Student: Which surface of the target does this nanobody cover?

Tutor: It covers a helix and the neighbouring strand of HypA, a hydrogenase maturation factor from a Saprospiraceae bacterium.

Student: The target sequence is MHELSIVLNILEIAEHQLKEHAGNKVDAIELEIGTMAGIEMDAFHFAWDAALPGSVLERCKLTIHSVDAKALCSECGYMYRMLEHYMACPACGSFRNSMIQGKELKVNSLEII

The starting nanobody, our first reference, is QVQLQESGGGLVQAGGSLRVSCAASGRTSSLEITAWFRQAPGKEREFLAAMSSSDWIYYGDSVRGRFTISRDYAKNSVDLQLDGLRPEDTAVYYCAAGVDYAGFGRAGSYDYWGQGTQVTVSS

How are mutants judged?

Tutor: Every structure and effect comes from a prediction model, with nothing measured in the lab. Numbering runs sequentially along each chain, without an antibody scheme. Mutations are always in the nanobody, and the residues they contact are the target's.

Student: What about Ser52 to Arg, Ile57 to Ala and Tyr58 to Asp, in CDR2?

Tutor: Ser52 has no steady contact. Ile57 pairs its backbone with Leu62 and Ile64 and rests on Thr63, while Tyr58 hydrogen-bonds to His45 and lies against it and Ile64. The mutant is expected to reduce affinity sharply. It has no reliable pose, and the causes cannot be separated.

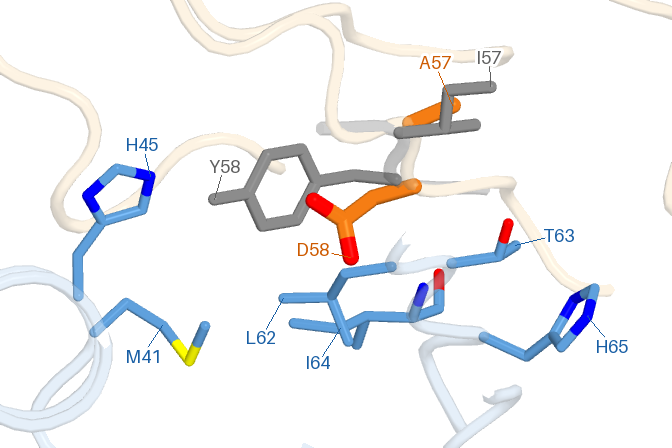
Ile57 to Ala and Tyr58 to Asp on the reference pose near His45 and Ile64, with old side chains gray, new ones orange and target residues blue. Dashes in these pictures mark polar contacts in a single prediction; the description keeps to bonds found in a majority of the models.

Student: And Phe104 to Asp, in CDR3?

Tutor: Phe104 leans on Met41. A large reduction in affinity is expected, with no dependable pose. A charge probably suits that greasy contact poorly.

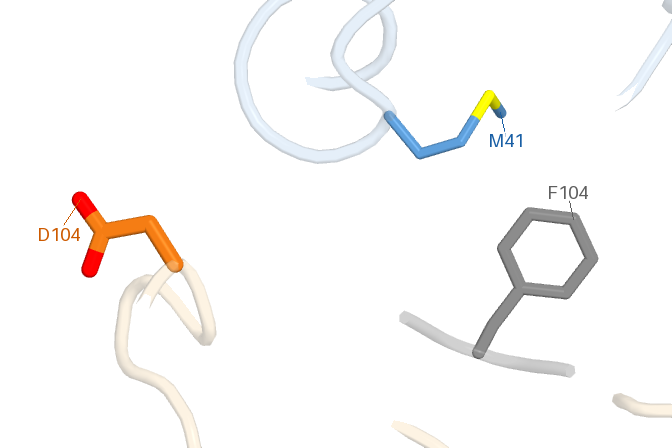
Phe104 to Asp on the reference pose, beside Met41.

Student: Tyr58 to Asp alone?

Tutor: Replacing the ring against His45 and Ile64 is expected to reduce affinity greatly. The placement becomes uncertain, perhaps because a short carboxylate cannot cover Ile64.

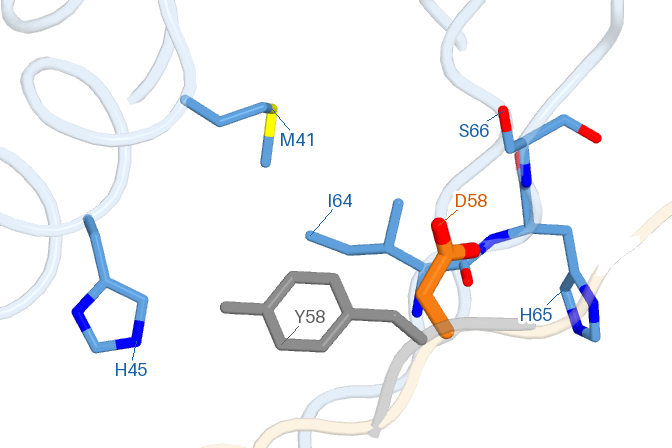
Tyr58 to Asp on the reference pose, near His45 and Ile64.

Student: Ser52 to Asn, Tyr58 to Thr and Phe104 to Trp?

Tutor: These change a serine without steady contacts and the rings on Ile64 and Met41. Expected affinity falls steeply, and no clear pose emerges. Shrinking residue 58 may contribute.

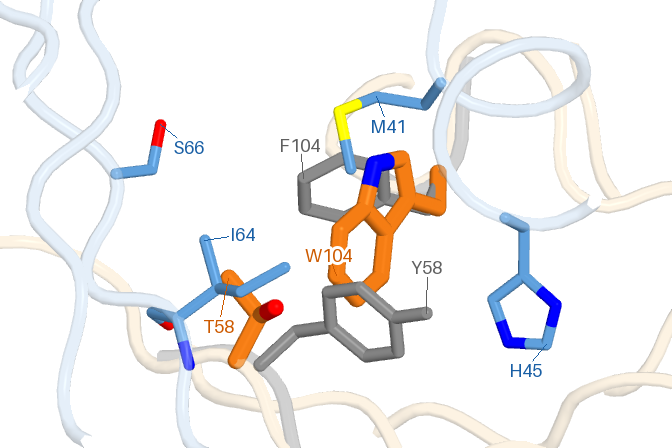
Tyr58 to Thr and Phe104 to Trp on the reference pose, near Met41 and Ile64.

Student: Tyr58 to His?

Tutor: A different ring takes tyrosine's place at His45 and Ile64. This is expected to reduce affinity heavily, leaving no trustworthy pose. Histidine may be too small and polar.

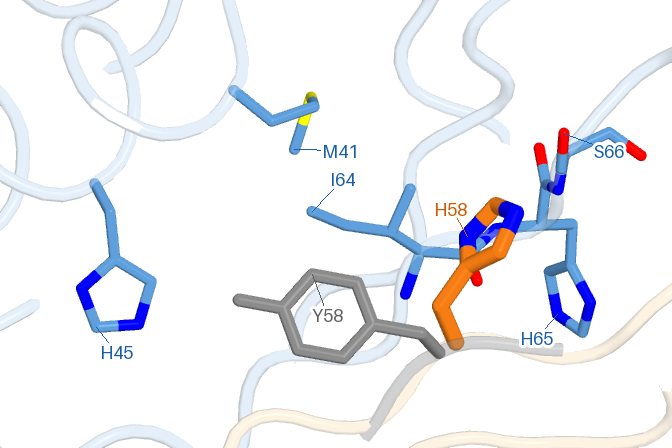
Tyr58 to His on the reference pose, near His45 and Ile64.

Student: Tyr58 to Val, Tyr59 to Thr and Ala102 to Lys?

Tutor: Next to Tyr58's contacts, Tyr59 covers Thr63 and His65 and pairs its backbone with Ile64 and Ser66. Ala102's backbone bonds to Asp42. Affinity is expected to be much reduced. The pose is unresolved, with the loss of both rings a plausible cause.

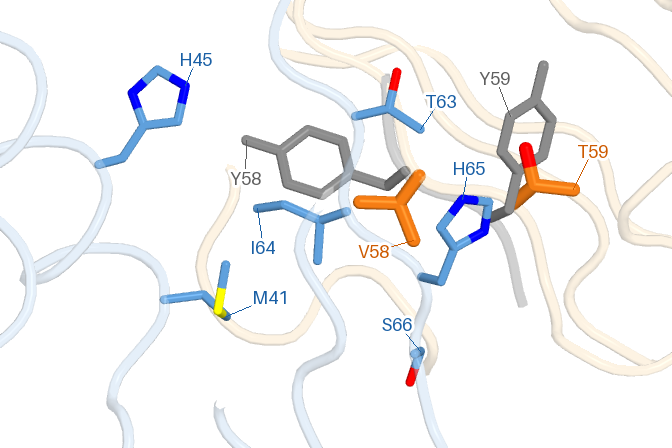
Tyr58 to Val and Tyr59 to Thr on the reference pose, near Thr63, Ile64 and His65.

Student: Ser52 to Ala?

Tutor: Ser52 holds no lasting contact. The mutation is expected to reduce affinity severely, with no credible pose. Contacts don't explain it, though the hydroxyl might support CDR2's shape.

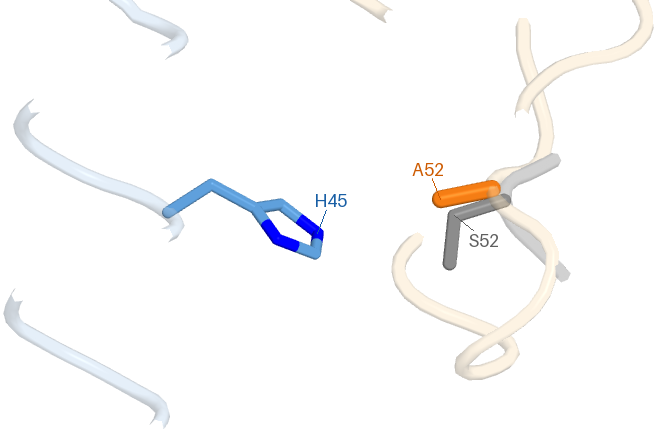
Ser52 to Ala on the reference pose, near His45.

Student: Asp100 to Ser?

Tutor: Asp100, in CDR3, sits near the target's similarly charged Asp42. Serine is expected to enhance affinity, so this becomes the reference. It hydrogen-bonds to Asp42, probably turning repulsion into attraction. The nanobody's Trp56 also trades Asp49 for Phe44, and Phe104 reaches Ser66.

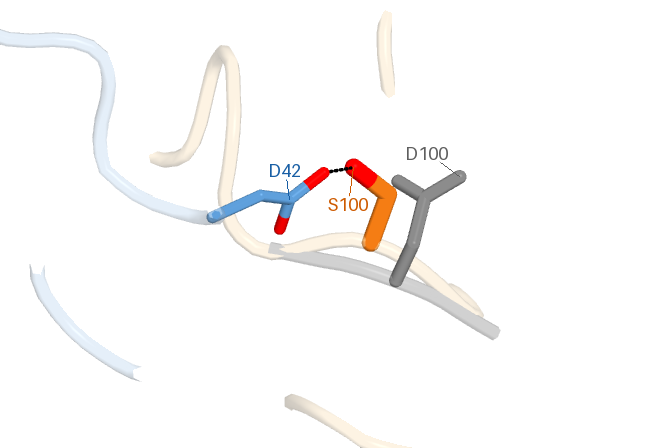
Asp100 to Ser, beside Asp42.

Student: Tyr58 to Phe with Tyr101 to Leu?

Tutor: Tyr58 now rests only on Ile64. Tyr101 lies across Met41, Asp42 and His45, its backbone bonded to Asp42. The pair is expected to reduce affinity considerably. No pose is convincing, and either mutation could be responsible.

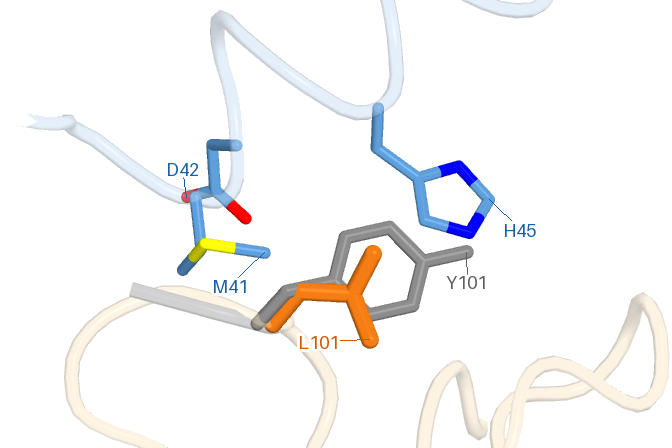
Tyr101 to Leu on the reference pose, near Met41, Asp42 and His45.

Student: Ser52 to Lys with Tyr59 to Trp?

Tutor: Ser52 grazes His45, and Tyr59 lines the strand at Thr63 and His65. Expect a major reduction in affinity. The pose is uncertain, and either bulkier residue might crowd its surroundings.

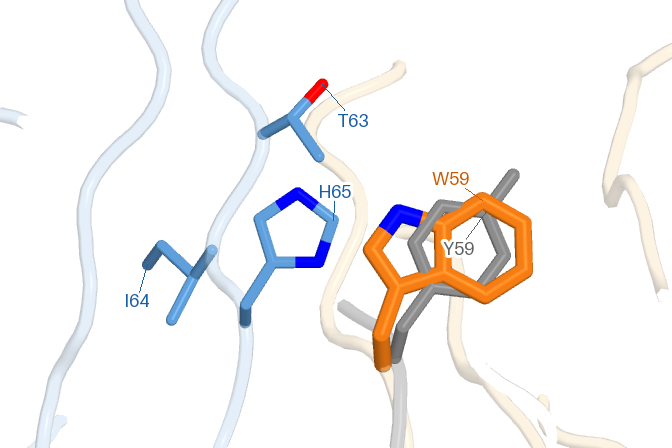
Tyr59 to Trp on the reference pose, near Thr63 and His65.

Student: Tyr58 to Phe alone?

Tutor: The ring on Ile64 loses only its hydroxyl. That is expected to reduce affinity drastically, without a settled pose. The hydroxyl seems to matter in this setting, although the reference's contacts don't show why.

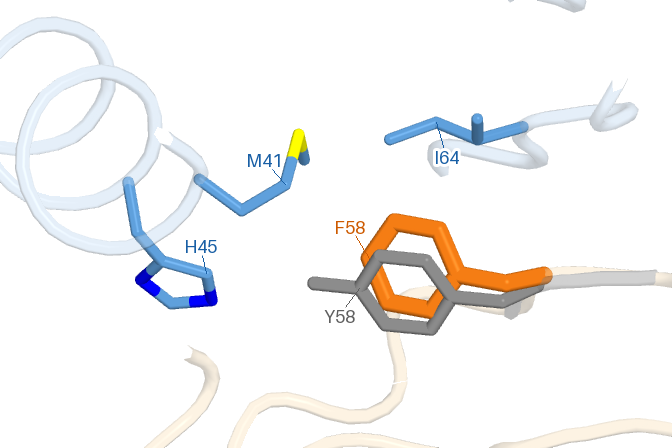
Tyr58 to Phe on the reference pose, near His45 and Ile64.

Student: Tyr58 to Phe with Phe104 to Tyr?

Tutor: Tyr58 touches Ile64, and Phe104 touches Met41 and Ser66. Together the mutations are expected to enhance affinity, giving a new reference. Phe58 covers Met41 as well as Ile64, while Tyr104 keeps only Met41. Adding Tyr104 thus reverses Phe58's predicted effect. Perhaps this region favors one hydroxyl between the two rings, but Tyr104 is untested alone.

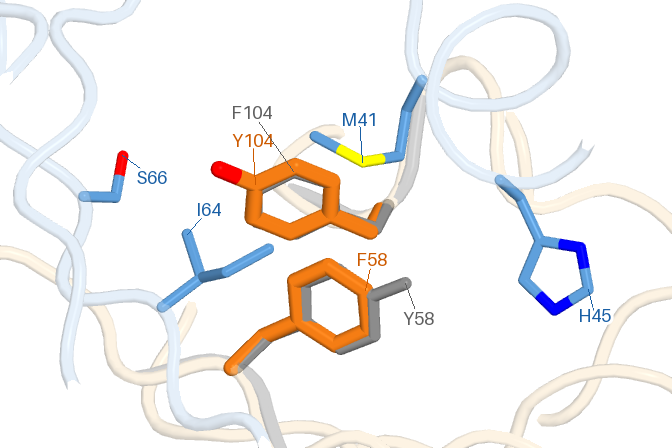
Tyr58 to Phe and Phe104 to Tyr, near Met41, Ile64 and Ser66.

Student: Trp56 to Thr, Tyr101 to Leu and Asp111 to Gln?

Tutor: Trp56 spreads over Phe44, His45, Trp48, Leu62 and Ile64. Tyr101 touches Met41 and bonds to His45 and Asp42, while Asp111 has no steady partner. Enhanced affinity is expected, and all three carry forward. Thr56 hydrogen-bonds to His45 and touches Leu62. Leu101 fits against Met41, Asp42 and His45, keeping its backbone bond, and Gln111 stays free. Ser100 and Ala102 lose their bonds to Asp42. Smaller side chains may seat better on the helix, but no mutation can be credited alone.

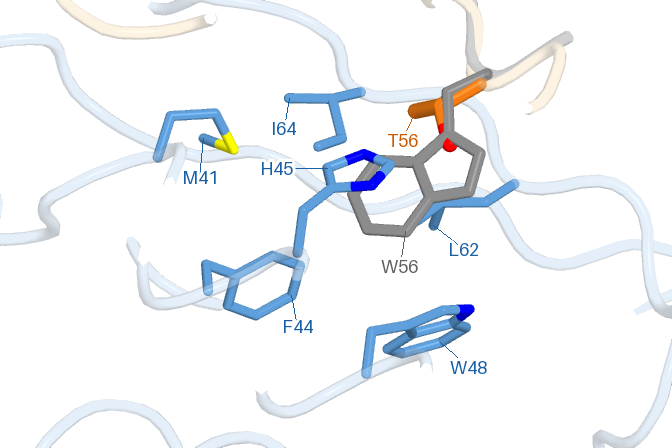
Trp56 to Thr, near His45, Trp48 and Leu62.

Student: Ile57 to Glu with Ala107 to Pro?

Tutor: Ile57 pairs with the strand and touches Thr63, whereas Ala107 has no regular contact. Affinity is expected to stay about level, so the reference stands. Glu57 keeps the pairing and forms a salt bridge with Lys61, perhaps too exposed to help. Pro107 finds no partner.

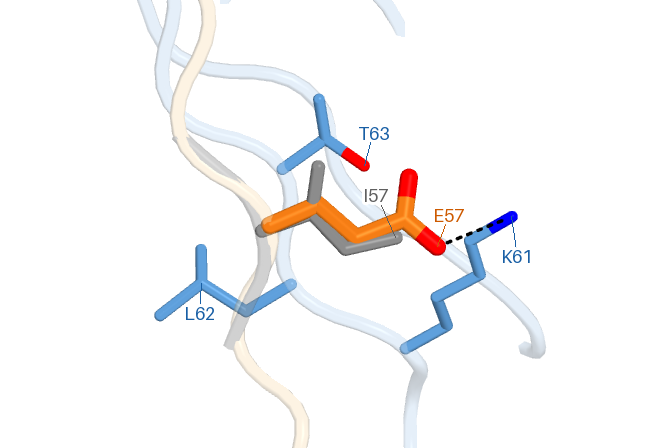
Ile57 to Glu, near Lys61 and Thr63.

Student: Asp55 to Val, Ile57 to His and Ala102 to His?

Tutor: Asp55 brushes Leu62, Ile57 runs along the strand, and Ala102 skims Glu40 and Asp42. This set is expected to reduce affinity greatly. With no reliable pose, the cause stays open.

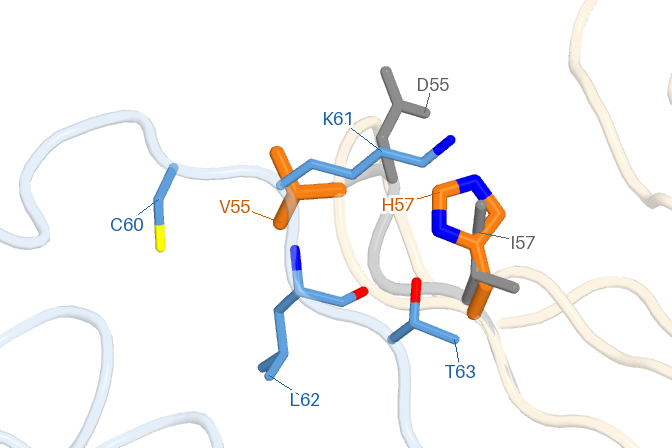
Asp55 to Val and Ile57 to His on the reference pose, near Lys61 and Leu62.

Student: The nanobody's Glu32 to Lys, with Ile57 to Glu?

Tutor: Glu32, in CDR1, lacks a steady contact, and Ile57 rests on Thr63. Little change in affinity is expected, and the reference remains. Lys32 forms a salt bridge with Asp42, as Glu57 does with Lys61. The cost of shedding water may offset both.

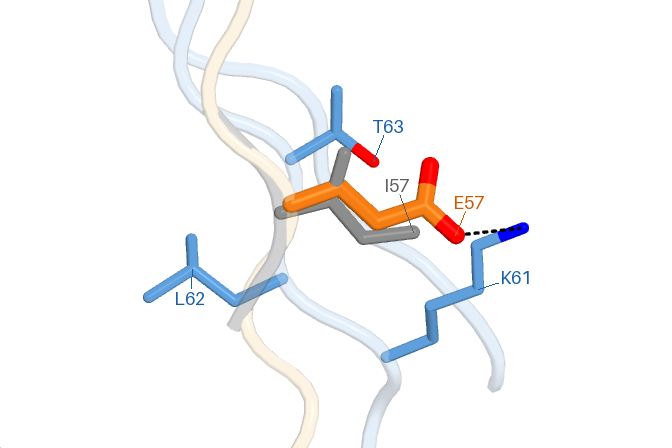
Ile57 to Glu, beside Lys61, Leu62 and Thr63.

Student: Thr56 to Asn, Leu101 to Phe and Tyr104 to Glu?

Tutor: Thr56 bonds to His45, Leu101 spans Met41, Asp42 and His45, and Tyr104 covers Met41. A steep reduction in affinity is expected. Asn56 keeps only Leu62, Phe101 keeps only His45, and Glu104 brings negative charge near Asp42. Lost Met41 packing and repulsion probably both contribute.

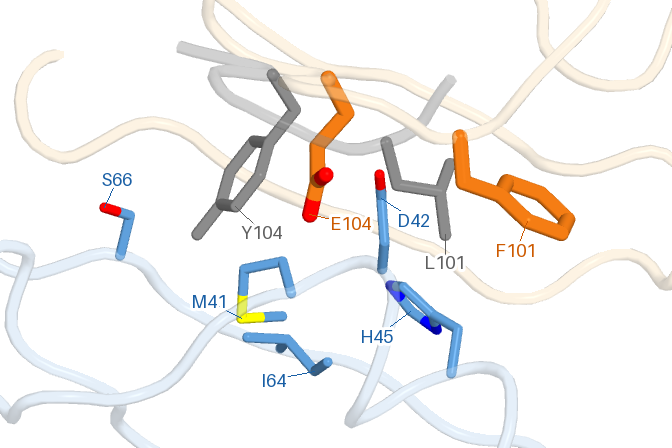
Leu101 to Phe and Tyr104 to Glu, near Met41, Asp42 and His45.

Student: Ile57 to Glu, Val99 to Leu and Arg106 to Leu?

Tutor: Of these, only Ile57 steadily touches the target, along the strand. Expected affinity is essentially unchanged, so the reference holds. Glu57 again reaches Lys61, and neither leucine engages, which may explain the small effect.

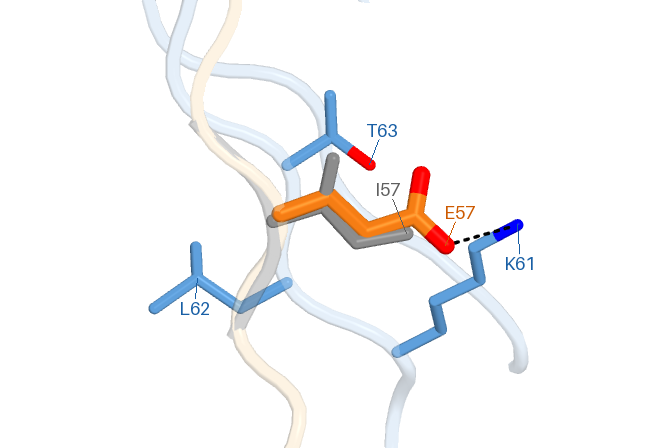
Ile57 to Glu, with Lys61, Leu62 and Thr63.

Student: Ile57 to Leu, Tyr59 to Glu and Ser100 to Thr?

Tutor: Ile57 and Tyr59 pair with the strand, covering Thr63 and His65, and Ser100 now just grazes Asp42. The combination is expected to reduce affinity substantially. Yet the pairing and packing persist, Leu57 adds Lys61, and Thr100 bonds to Asp42. The contacts don't explain the drop, though glutamate may cover the strand less well than a ring.

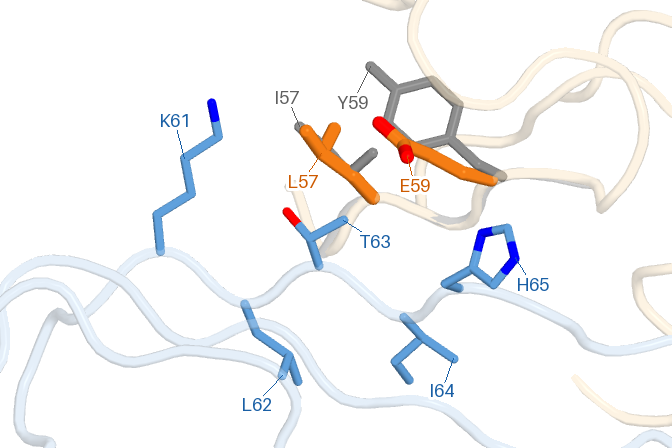
Ile57 to Leu and Tyr59 to Glu, along Lys61 to His65.

Student: Which design is best overall?

Tutor: The one carrying Thr56, Phe58, Ser100, Leu101, Tyr104 and Gln111. Its modelled interface is confident, and it is expected to enhance affinity greatly over the start.

Its sequence is QVQLQESGGGLVQAGGSLRVSCAASGRTSSLEITAWFRQAPGKEREFLAAMSSSDTIFYGDSVRGRFTISRDYAKNSVDLQLDGLRPEDTAVYYCAAGVSLAGYGRAGSYQYWGQGTQVTVSS

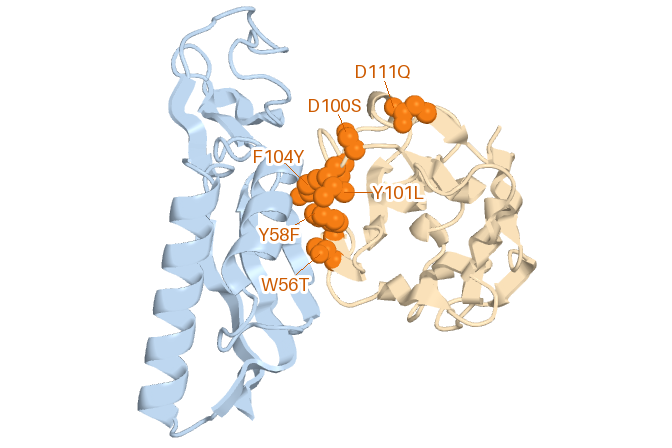
The final complex, with the target pale blue, the nanobody pale orange and changed side chains as orange spheres.

Student: What does this target want from a binder?

Tutor: The predictions favor backbone pairing from nanobody positions 57 and 59 to the target's Leu62, Ile64 and Ser66, with Ile or Glu at 57 and Tyr at 59. They favor Phe58 together with Tyr104 over the target's Met41 and Ile64. Against the helix, they favor Thr56 bonding to His45 alongside hydrophobic Leu101, supported only as a set with Gln111. The framework's Arg64 keeps a salt bridge to the target's Glu32.

They argue against acids at nanobody positions 100 and 104, near the target's Asp42, and against replacing Ser52, shrinking residue 58 or pairing Phe58 with Phe104. Extra salt bridges bring no clear predicted gain.